Q: What does this surface offer a binder?

A: Its most distinctive feature is a lysine with two faces: a positive charge at the tip and a long greasy stem below it. A partner can meet the first with an acid and the second with aromatic rings. The target is subunit 7 of the Integrator complex, from Strongyloidea, and the sequence may be one domain of it. The binder is a small designed protein of 63 residues. All structures and binding effects described here are computed; none has been measured in a laboratory.

Target sequence: MYVNTIVVRLADAFKDGSNPLRMTIARVLSECKSHLSLVFSGSEIFKRFLSVSHSNDPVARAMTLQALASLAPISPESKQVHHLIVESMAAENAGEFQAACHAMSAFAHLSSDFSSTIIGQLSELLLAEETTYDRKAQIVKVFAKMKATVTSMKV

Starting binder sequence: MDEFELTEEDIEFFKKFDPSSLRSLVKVMGEIIEENGKDKFSDDDYRAAVDFLKAALKFLRKQ

Structure prediction before any mutation:
């Protein structure tokens, strides 16, 4: 059985499932990141997960962002996902905002164009007085994660 | 030779920032880290944030 078939079935279950099932699926996807290069049905998979992003339930929206972060290697240049992440940075719900930051880090690490695009938005949010200190701390984490940790090696 | 060196990846990353904006960001990030400390950051996140600031400051000195 191909990894692609398993991920397609997880996407279907995510679309129709409860929030506890969605959380489990997001965790499974996070553990399977190294195998996602075998996936070839990316557009079908993203469509299923993205259908939940329109839910009026912020927990469902947060789980969607968590799952998409794990799926970033499949289609790191997806403009639809980039747009969703950018919009989700305006979320009132704290869990959704946290998940948006997580997804932003994952996609920015894999997409130079996205990384360049979001630096301005993140800078504005970090410098804005109306952004809470809790959210500013999360934005700091996004910046730190976007930059790979560099270890100086002494020869 | 004995100095901490920015990688080419670090240089490419920081080039995406406007230098005056990066200076303002470093100041605010420093304040956020100092005020929130370990309450808001895991040990790994804290180290990554401090590493970011050190690298950003080194980049800015070379401007």
């Amino acid at each position: 059985m191909y990894v692609n078939t398993i991920v397609v079935r997880l996407a279907d279950a995510f679309k129709d499932g409860s929030n506890p099932l969605r959380m489990t699926i997001a965790r499974v996807l996070s553990e399977c990141k190294s195998h996602l290069s075998l996936v070839f049905s990316g557009s079908e998979i993203f469509k299923r997960f993205l259908s939940v992003s329109h839910s009026n339930d912020p927990v469902a929206r947060a789980m969607t962002l968590q799952a998409l972060a794990s799926l970033a290697p499949i289609s790191p240049e997806s403009k639809q996902v980039h747009h969703l992440i950018v919009e989700s940075m305006a979320a009132e719900n704290a869990g959704e905002f946290q998940a948006a930051c997580h997804a932003m880090s994952a996609f920015a690490h894999l997409s130079s164009d996205f990384s360049s695009t979001i630096i301005g938005q993140l800078s504005e949010l970090l410098l804005a007085e109306e952004t809470t200190y809790d959210r500013k701390a999360q934005i700091v984490k996004v910046f730190a994660k976007m930059k790979a940790t560099v270890t100086s090696m002494k020869v | 030779m004995d100095e901490f060196e920015l990688t080419e990846e670090d240089i490419e990353f920081f080039k995406k920032f406007d230098p005056s904006s990066l200076r303002s960001l470093v100041k605010v990030m420093g304040e956020i880290i100092e005020e929130n400390g370990k309450d808001k950051f895991s040990d790994d996140d804290y180290r990554a944030a401090v590493d970011f600031l050190k690298a950003a400051l080194k980049f800015l000195r070379k401007q």

Q: How is the starting design predicted to sit on the target?

A: The lysine is the target's Lys147. The binder's Asp10 forms a salt bridge with it, while Phe13, Phe14, Phe52 and Ala55 lie against it. Most of the site is helical. Binder helix 2 supplies a greasy stripe, Leu25, Val28, Met29, Ile32 and Ile33, which covers target residues from Ser123 to Val140. At the edges, the binder's Lys16 hydrogen-bonds to target Ser115, and its Lys40 pairs with target Asp134. Each variant below is compared with the best design so far, called the reference.

### Variant 1: positions 17 and 32

Q: What if arginine goes in place of Phe17, in a loop, and valine in place of Ile32, on helix 2?

A: The pair is strongly disfavored by the calculation, and the reference stays. In the reference, Phe17 rests on target Ile119 and Phe143, while Ile32 fills a pocket lined by Tyr133, Lys136, Ala137 and Val140. The model finds no trustworthy placement for the variant, so its new contacts are unknown. A likely reason is that arginine brings charge to a greasy spot, but the valine swap came with it and the two effects can't be separated.

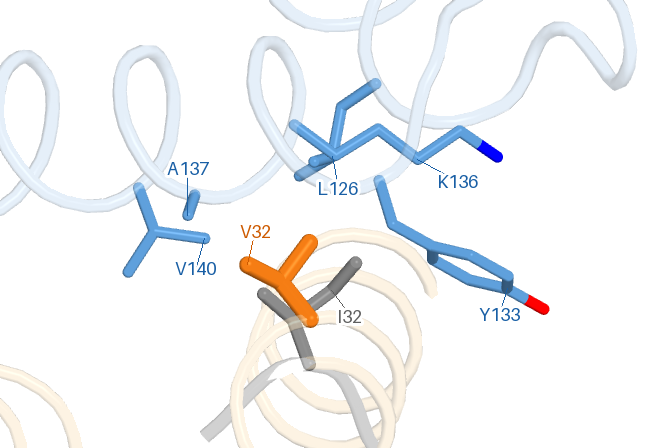
Valine in place of Ile32, laid onto the earlier design's pose, near target Tyr133, Lys136, Ala137 and Val140; the old side chain is gray, the new one orange and the target's residues blue. Here and below, any dashes link polar atoms that lie close in one sampled model; only those that persist from model to model count as bonds in the text.

### Variant 2: positions 13 and 35

Q: What if arginine replaces Phe13, on helix 1, and leucine replaces Glu35, on helix 2?

A: This combination is expected to hurt badly, so nothing is carried forward. Phe13 lies against target Met146 and Lys147 in the reference; Glu35 only grazes target Tyr133. The variant's pose is too uncertain to read. Putting a positive arginine beside the positive Lys147 probably doesn't help, though the leucine may share the blame.

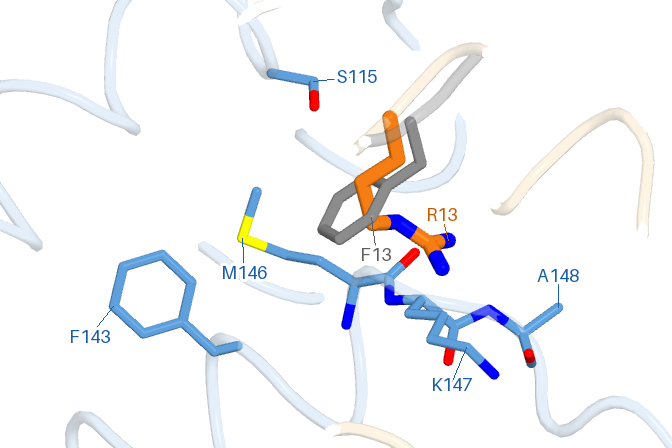
Arginine in place of Phe13, laid onto the earlier design's pose, near target Phe143, Met146 and Lys147.

### Variant 3: position 24

Q: Ser24 sits at the start of the binder's interface stretch on helix 2. What if alanine takes its place?

A: The swap is disfavored by the calculation, by a plain but not a large margin, and the reference is kept. Both serine and alanine touch target Leu127, so the local contact survives. The one recorded loss is elsewhere: the binder's Phe13 no longer rests on target Lys147. These contacts don't explain how a change at position 24 would cause that.

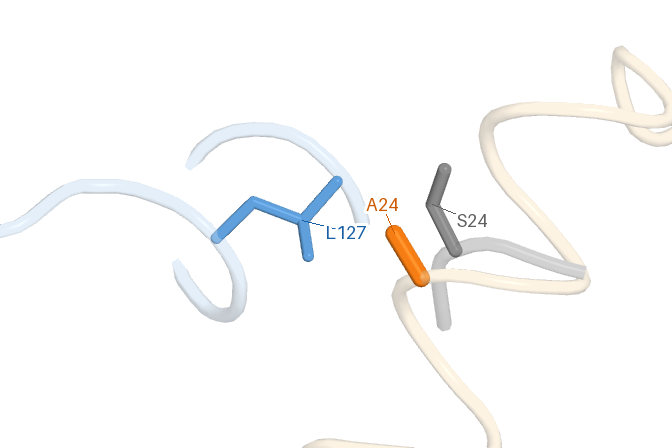
Alanine in place of Ser24, near target Leu127.

### Variant 4: position 49

Q: Ala49, on helix 3, faces the target. What if it becomes the larger leucine?

A: A large loss is predicted, and Ala49 remains. In the reference this alanine makes only slight contact with target Val140 and Ala144. With leucine, the model no longer settles on a dependable pose. Since the swap is alone, the loss belongs to it; perhaps the extra bulk has no room here.

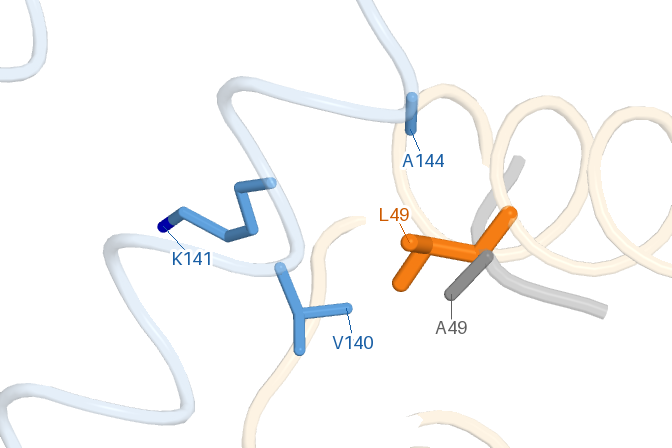
Leucine in place of Ala49, near target Val140, Lys141 and Ala144.

### Variant 5: positions 17 and 41

Q: What if tyrosine replaces Phe17 and lysine replaces Phe41, both in loops?

A: The calculation strongly disfavors the pair, and the reference is unchanged. Phe17 covers target Ile119 and Phe143; Phe41 covers target Ala137, Val140 and Lys141. No reliable arrangement emerges for the variant. The lysine swap puts a positive charge near the target's own Lys141, a plausible source of trouble, but the tyrosine can't be cleared or blamed on this evidence.

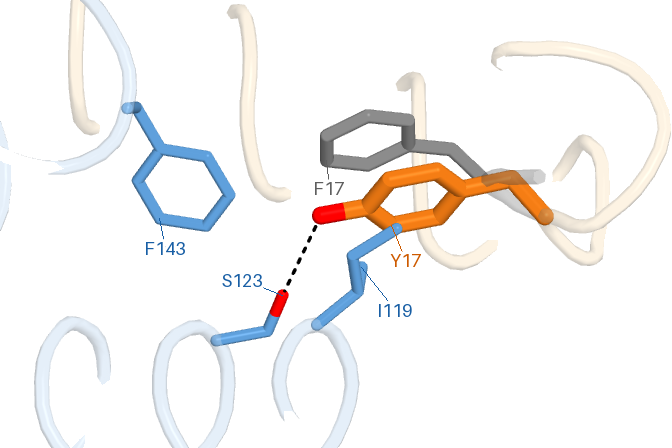
Tyrosine in place of Phe17, near target Ile119, Ser123 and Phe143.

### Variant 6: position 52

Q: Phe52 is on helix 3. What if glutamine, which is polar and not aromatic, takes its place?

A: It is expected to hurt a great deal, and Phe52 stays. The phenylalanine lies across target Phe143, Ala144 and the stem of Lys147. With glutamine the predicted pose loses its confidence. As this is a lone swap, the result points at position 52 itself: a polar side chain likely makes a poor substitute for an aromatic one against this mostly greasy patch.

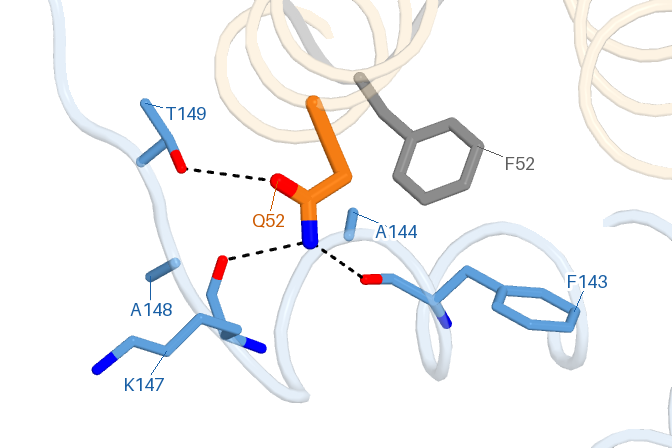
Glutamine in place of Phe52, near target Phe143, Ala144 and Lys147.

### Variant 7: positions 17 and 52

Q: Suppose both positions stay greasy but lose their rings: methionine in place of Phe17 and valine in place of Phe52. What then?

A: Again the predicted effect is a large loss, and neither swap is kept. Both phenylalanines touch target Phe143 in the reference, with Ile119 beside Phe17, and Ala144 and Lys147 beside Phe52. The variant has no pose worth interpreting. Greasiness alone may not be enough here, and losing two rings at once could matter, but the shares can't be assigned.

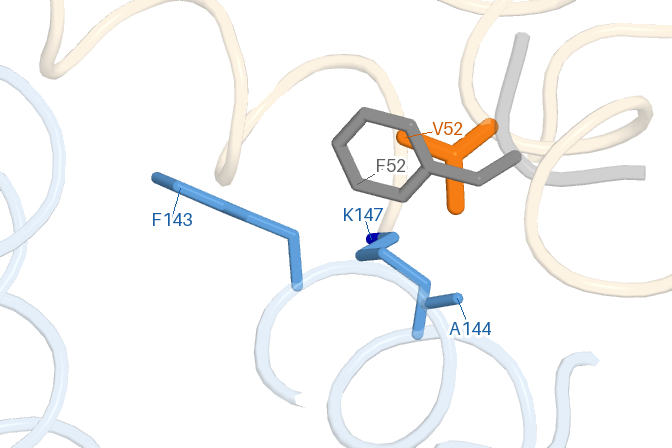
Valine in place of Phe52, near target Phe143, Ala144 and Lys147.

### Variant 8: positions 45 and 49

Q: On helix 3, what if glutamine replaces Asp45 and phenylalanine replaces Ala49?

A: The calculation disfavors this variant by a wide margin, so the reference holds. Asp45 lies against target Lys141, and Ala49 lightly touches target Val140 and Ala144. The variant's contacts can't be read with any confidence. Glutamine gives up a negative charge next to a lysine, and phenylalanine is far bulkier than alanine; either could be at fault.

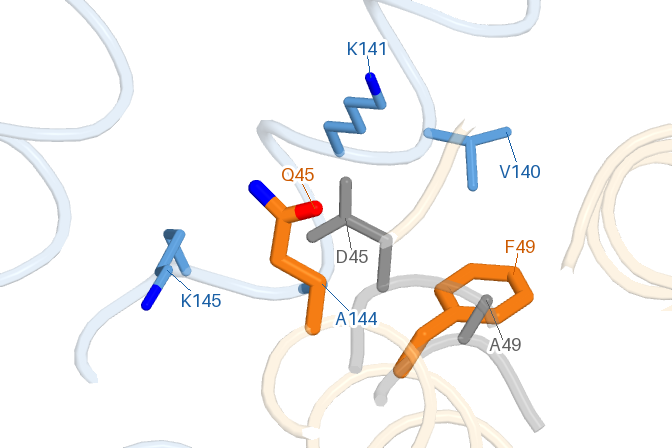
Glutamine in place of Asp45 and phenylalanine in place of Ala49, near target Val140, Lys141, Ala144 and Lys145.

### Variant 9: positions 7 and 41

Q: What if isoleucine goes in place of Thr7 and leucine in place of Phe41, both in loops?

A: Together they are expected to hurt strongly, and the reference stays. Thr7 has no steady contact with the target, whereas Phe41 rests on target Ala137, Val140 and Lys141. That makes the leucine swap the natural suspect, perhaps for want of an aromatic ring. Still, the variant yields no clear pose, and the isoleucine was never tried apart.

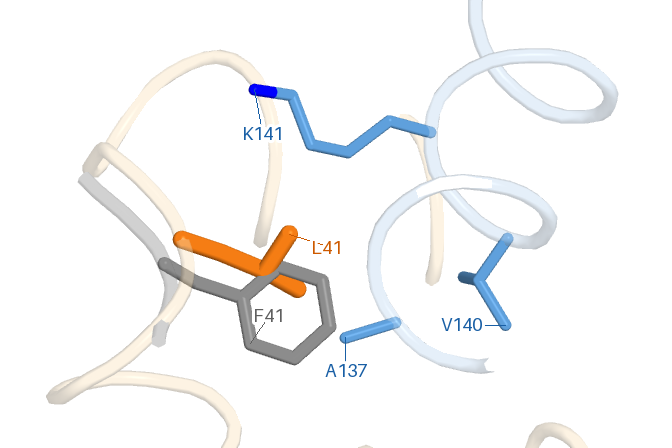
Leucine in place of Phe41, near target Ala137, Val140 and Lys141.

### Variant 10: positions 16 and 36

Q: What if asparagine replaces Lys16, on helix 1, and arginine replaces Asn36, on helix 2?

A: This pair is favored by the calculation, and both swaps are carried forward into a new reference. Lys16 had a hydrogen bond to target Ser115; Asn16 gives that up but still touches target Ser116 and Ile119. Arg36 now lies against target Tyr133, which Asn36 only grazed, and the binder's Lys40 gains contact with target Ala137. The longer arginine plausibly helps by reaching the tyrosine, though the two swaps aren't separated.

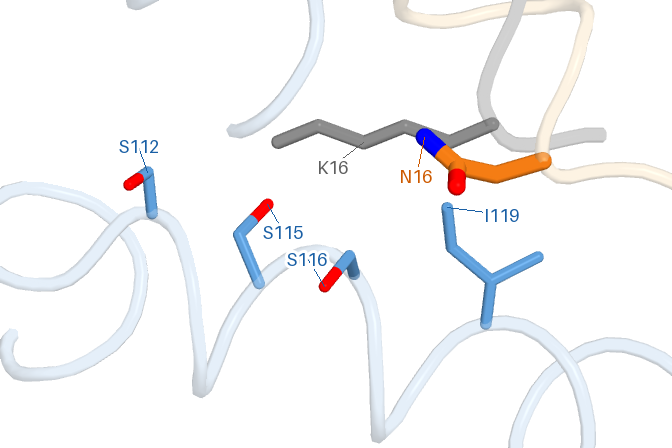
Asparagine in place of Lys16, near target Ser115, Ser116 and Ile119.

### Variant 11: positions 35 and 49

Q: With the new reference, what if leucine replaces Glu35 and phenylalanine replaces Ala49?

A: A steep loss is predicted, and the reference is retained. In it, Glu35 hydrogen-bonds to target Tyr133, a bond leucine's side chain can't make. Ala49 still has only faint contact with target Val140 and Ala144. The model gives no firm pose for the variant, so the damage can't be divided between the lost polar group and the added bulk.

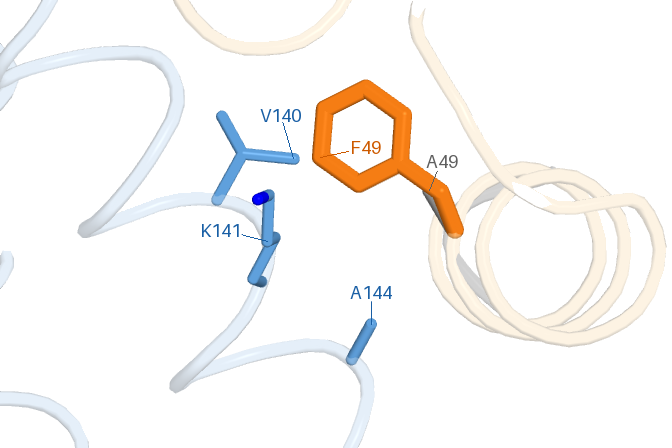
Phenylalanine in place of Ala49, laid onto the earlier design's pose, near target Val140, Lys141 and Ala144.

### Variant 12: position 45

Q: What if glutamate, with the same charge but a longer side chain, goes in place of Asp45?

A: The swap is expected to help, and Glu45 joins the reference. Asp45 had come to make only marginal contact with target Lys141 and Lys145. Glu45 lies against Lys141 and forms a salt bridge with it. The extra length is the likely reason, since the charge is unchanged.

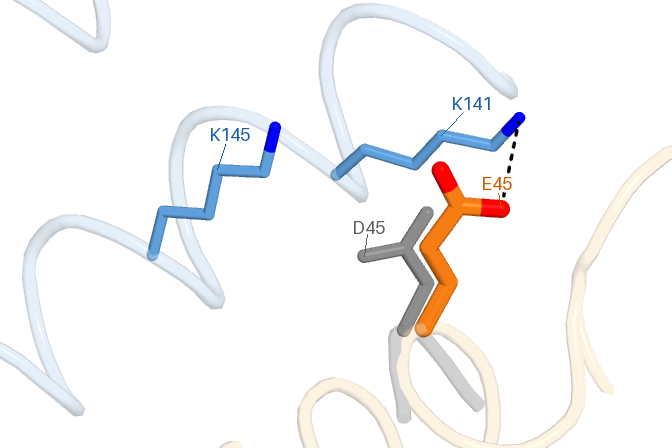
Glutamate in place of Asp45, near target Lys141 and Lys145.

### Variant 13: position 25

Q: Leu25 is one of the greasy residues on helix 2. What if the larger, partly polar tyrosine replaces it?

A: The calculation disfavors this heavily, and Leu25 remains. The leucine nestles against target Ser123, Leu126 and Leu127; the tyrosine scarcely meets the two leucines. Losses also appear on helix 1, where Asp10 drops its salt bridge with target Lys147 and Phe13 leaves Lys147 and Val150. Tyrosine's size may suit this spot poorly, with the disturbance spreading beyond it.

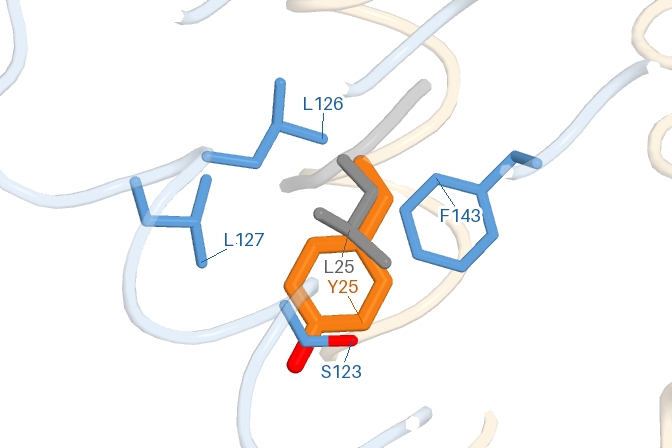
Tyrosine in place of Leu25, near target Ser123, Leu126 and Leu127.

### Variant 14: position 10

Q: Asp10, on helix 1, pairs with target Lys147. What if glutamate takes its place?

A: It is favored by the calculation, and Glu10 enters the reference. The salt bridge with Lys147 is kept, and the new side chain also hydrogen-bonds to target Thr151 and lies against it. A longer acid probably reaches both partners where the shorter one reached only the lysine.

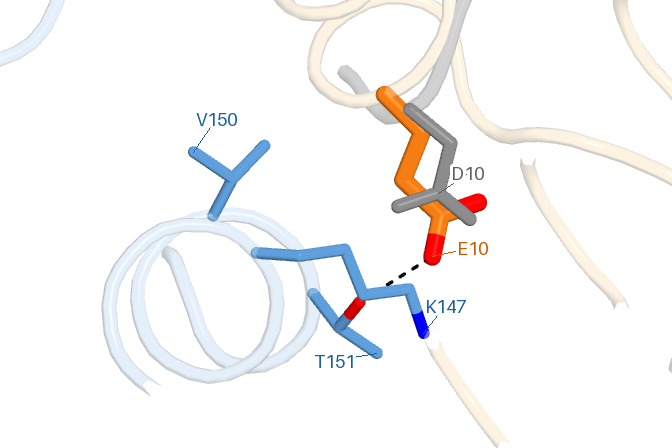
Glutamate in place of Asp10, near target Lys147, Val150 and Thr151.

### Variant 15: positions 48 and 51

Q: What if two greasy residues go onto helix 3, leucine in place of Ala48 and isoleucine in place of Asp51?

A: Together they are expected to hurt badly, so neither is kept. Leu48 makes only glancing contact with target Ala144, Lys145 and Ala148. Ile51 does settle on target Thr151, but Glu10 loses both its salt bridge with Lys147 and its contact with Thr151, and Phe13 loses Val150. Glu45 gains a salt bridge with target Lys145, and Asn16 touches Ser116. The losses around Glu10 plausibly outweigh these gains; which swap causes them is unclear.

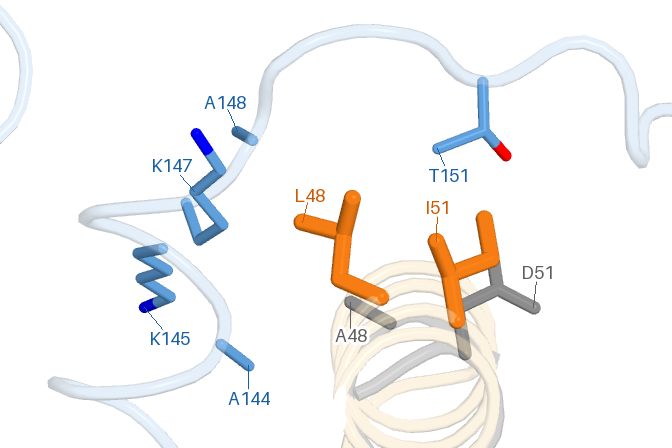
Leucine in place of Ala48 and isoleucine in place of Asp51, near target Ala144, Lys147, Ala148 and Thr151.

### Variant 16: positions 17 and 24

Q: What if leucine replaces Phe17 and arginine replaces Ser24?

A: The pair is strongly disfavored by the calculation, and the reference stands. Leu17 keeps target Ile119 but loses Phe143, which the binder's Leu25 now touches instead. Arg24 still meets target Leu127. On helix 1, Glu10 comes away from Thr151, Phe13 from Lys147 and Asn16 from Ile119. Loss of the ring at position 17 may contribute, but the arginine swap is a suspect too.

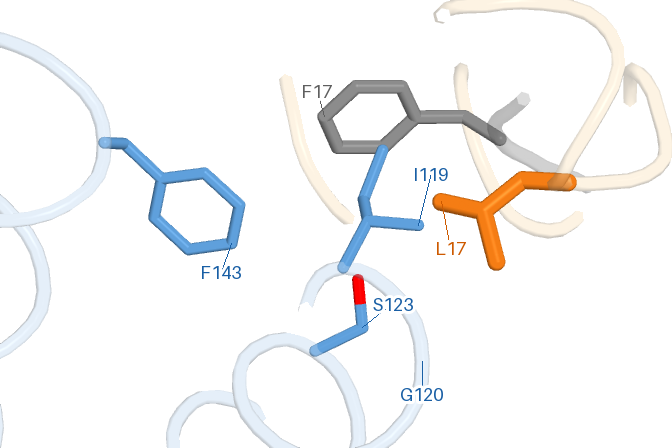
Leucine in place of Phe17, near target Ile119, Ser123 and Phe143.

### Variant 17: position 10

Q: Back at position 10, what if uncharged methionine goes in place of Glu10?

A: A large loss is predicted, and Glu10 is retained. The salt bridge with target Lys147 and the hydrogen bond to Thr151 both vanish, and Met10 merely skims target Ala148 and Thr149. Phe13 shifts from Lys147 and Val150 to Ala148, and Glu35 leaves Tyr133. Asn16 gains a hydrogen bond to Ser116, and Ile33 touches Val140. The missing negative charge is the likeliest reason for the drop.

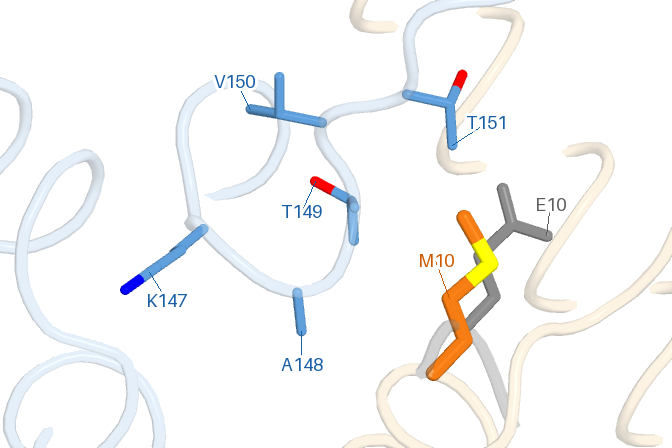
Methionine in place of Glu10, near target Lys147, Ala148, Thr149 and Thr151.

### Variant 18: position 48

Q: What if leucine in place of Ala48 is tried by itself?

A: It is neither favored nor disfavored: the calculation puts it level with the reference, which is left as it was. Ala48 has only a trace of contact with target Ala144, while Leu48 lies against target Ala148. The added contact brings no predicted gain. It also suggests that the heavy loss in the earlier pairing with isoleucine at position 51 came from that isoleucine, or from the two together, rather than from Leu48 alone.

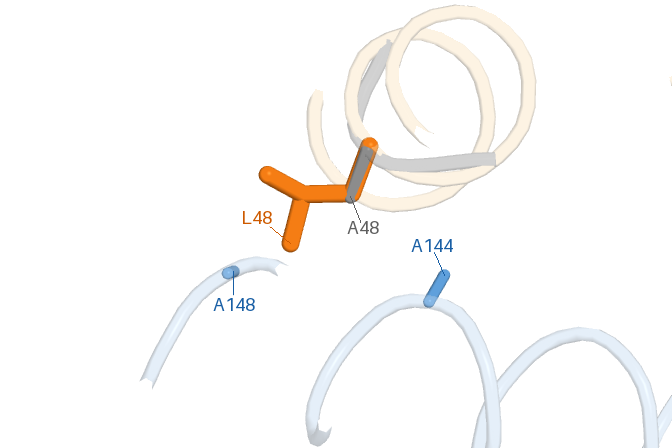
Leucine in place of Ala48, near target Ala144 and Ala148.

### The overall best

Q: Which design comes out ahead?

A: The best is the reference set at position 10, with four swaps from the start: glutamate in place of Asp10, asparagine in place of Lys16, arginine in place of Asn36 and glutamate in place of Asp45. It is predicted to be far better than the starting design, with a confident modelled interface. Whether it binds in reality is unknown.

Final binder sequence: MDEFELTEEEIEFFKNFDPSSLRSLVKVMGEIIEERGKDKFSDDEYRAAVDFLKAALKFLRKQ

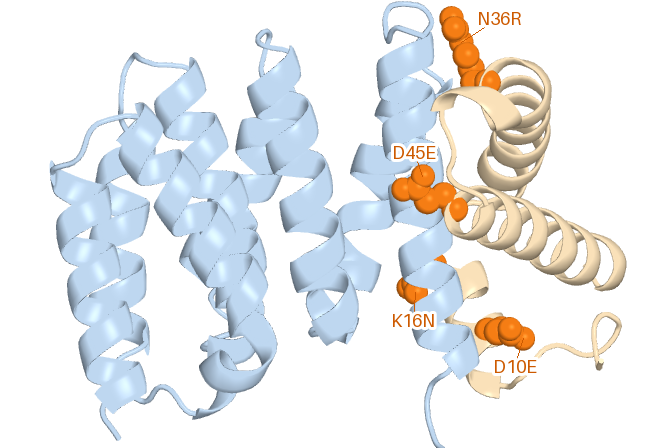
The whole final complex, with the target in pale blue, the binder in pale orange and the side chains that differ from the start as orange spheres.

### What this target wants

Q: Which binder positions carry the interface, and what should each hold?

A: The predictions favor acids facing the target's lysines. Position 10 wants glutamate, which serves Lys147 and Thr151 together; aspartate is second best and methionine is poor. Position 45 also favors glutamate over aspartate, here for Lys141. For the greasy contacts, position 25 favors leucine over tyrosine, and position 52 favors phenylalanine over glutamine. Phenylalanine is also the safer choice at 13, 17 and 41, but every replacement there came with a second swap, so that advice is less certain. The same doubt covers Ile32 and Glu35. Arg36 and Asn16 are favored as a pair only.

Q: What is best avoided?

A: Bulk at position 49, where leucine alone is predicted to cost a lot and phenylalanine fails in both pairings. Position 48 tolerates leucine but gains nothing from it. Ser24 is better left alone, though the contacts don't say why. More broadly, the predictions warn against trading away the acid that holds Lys147, and suggest that a longer side chain of the same charge can be worth trying where a short one falls just shy of its partner.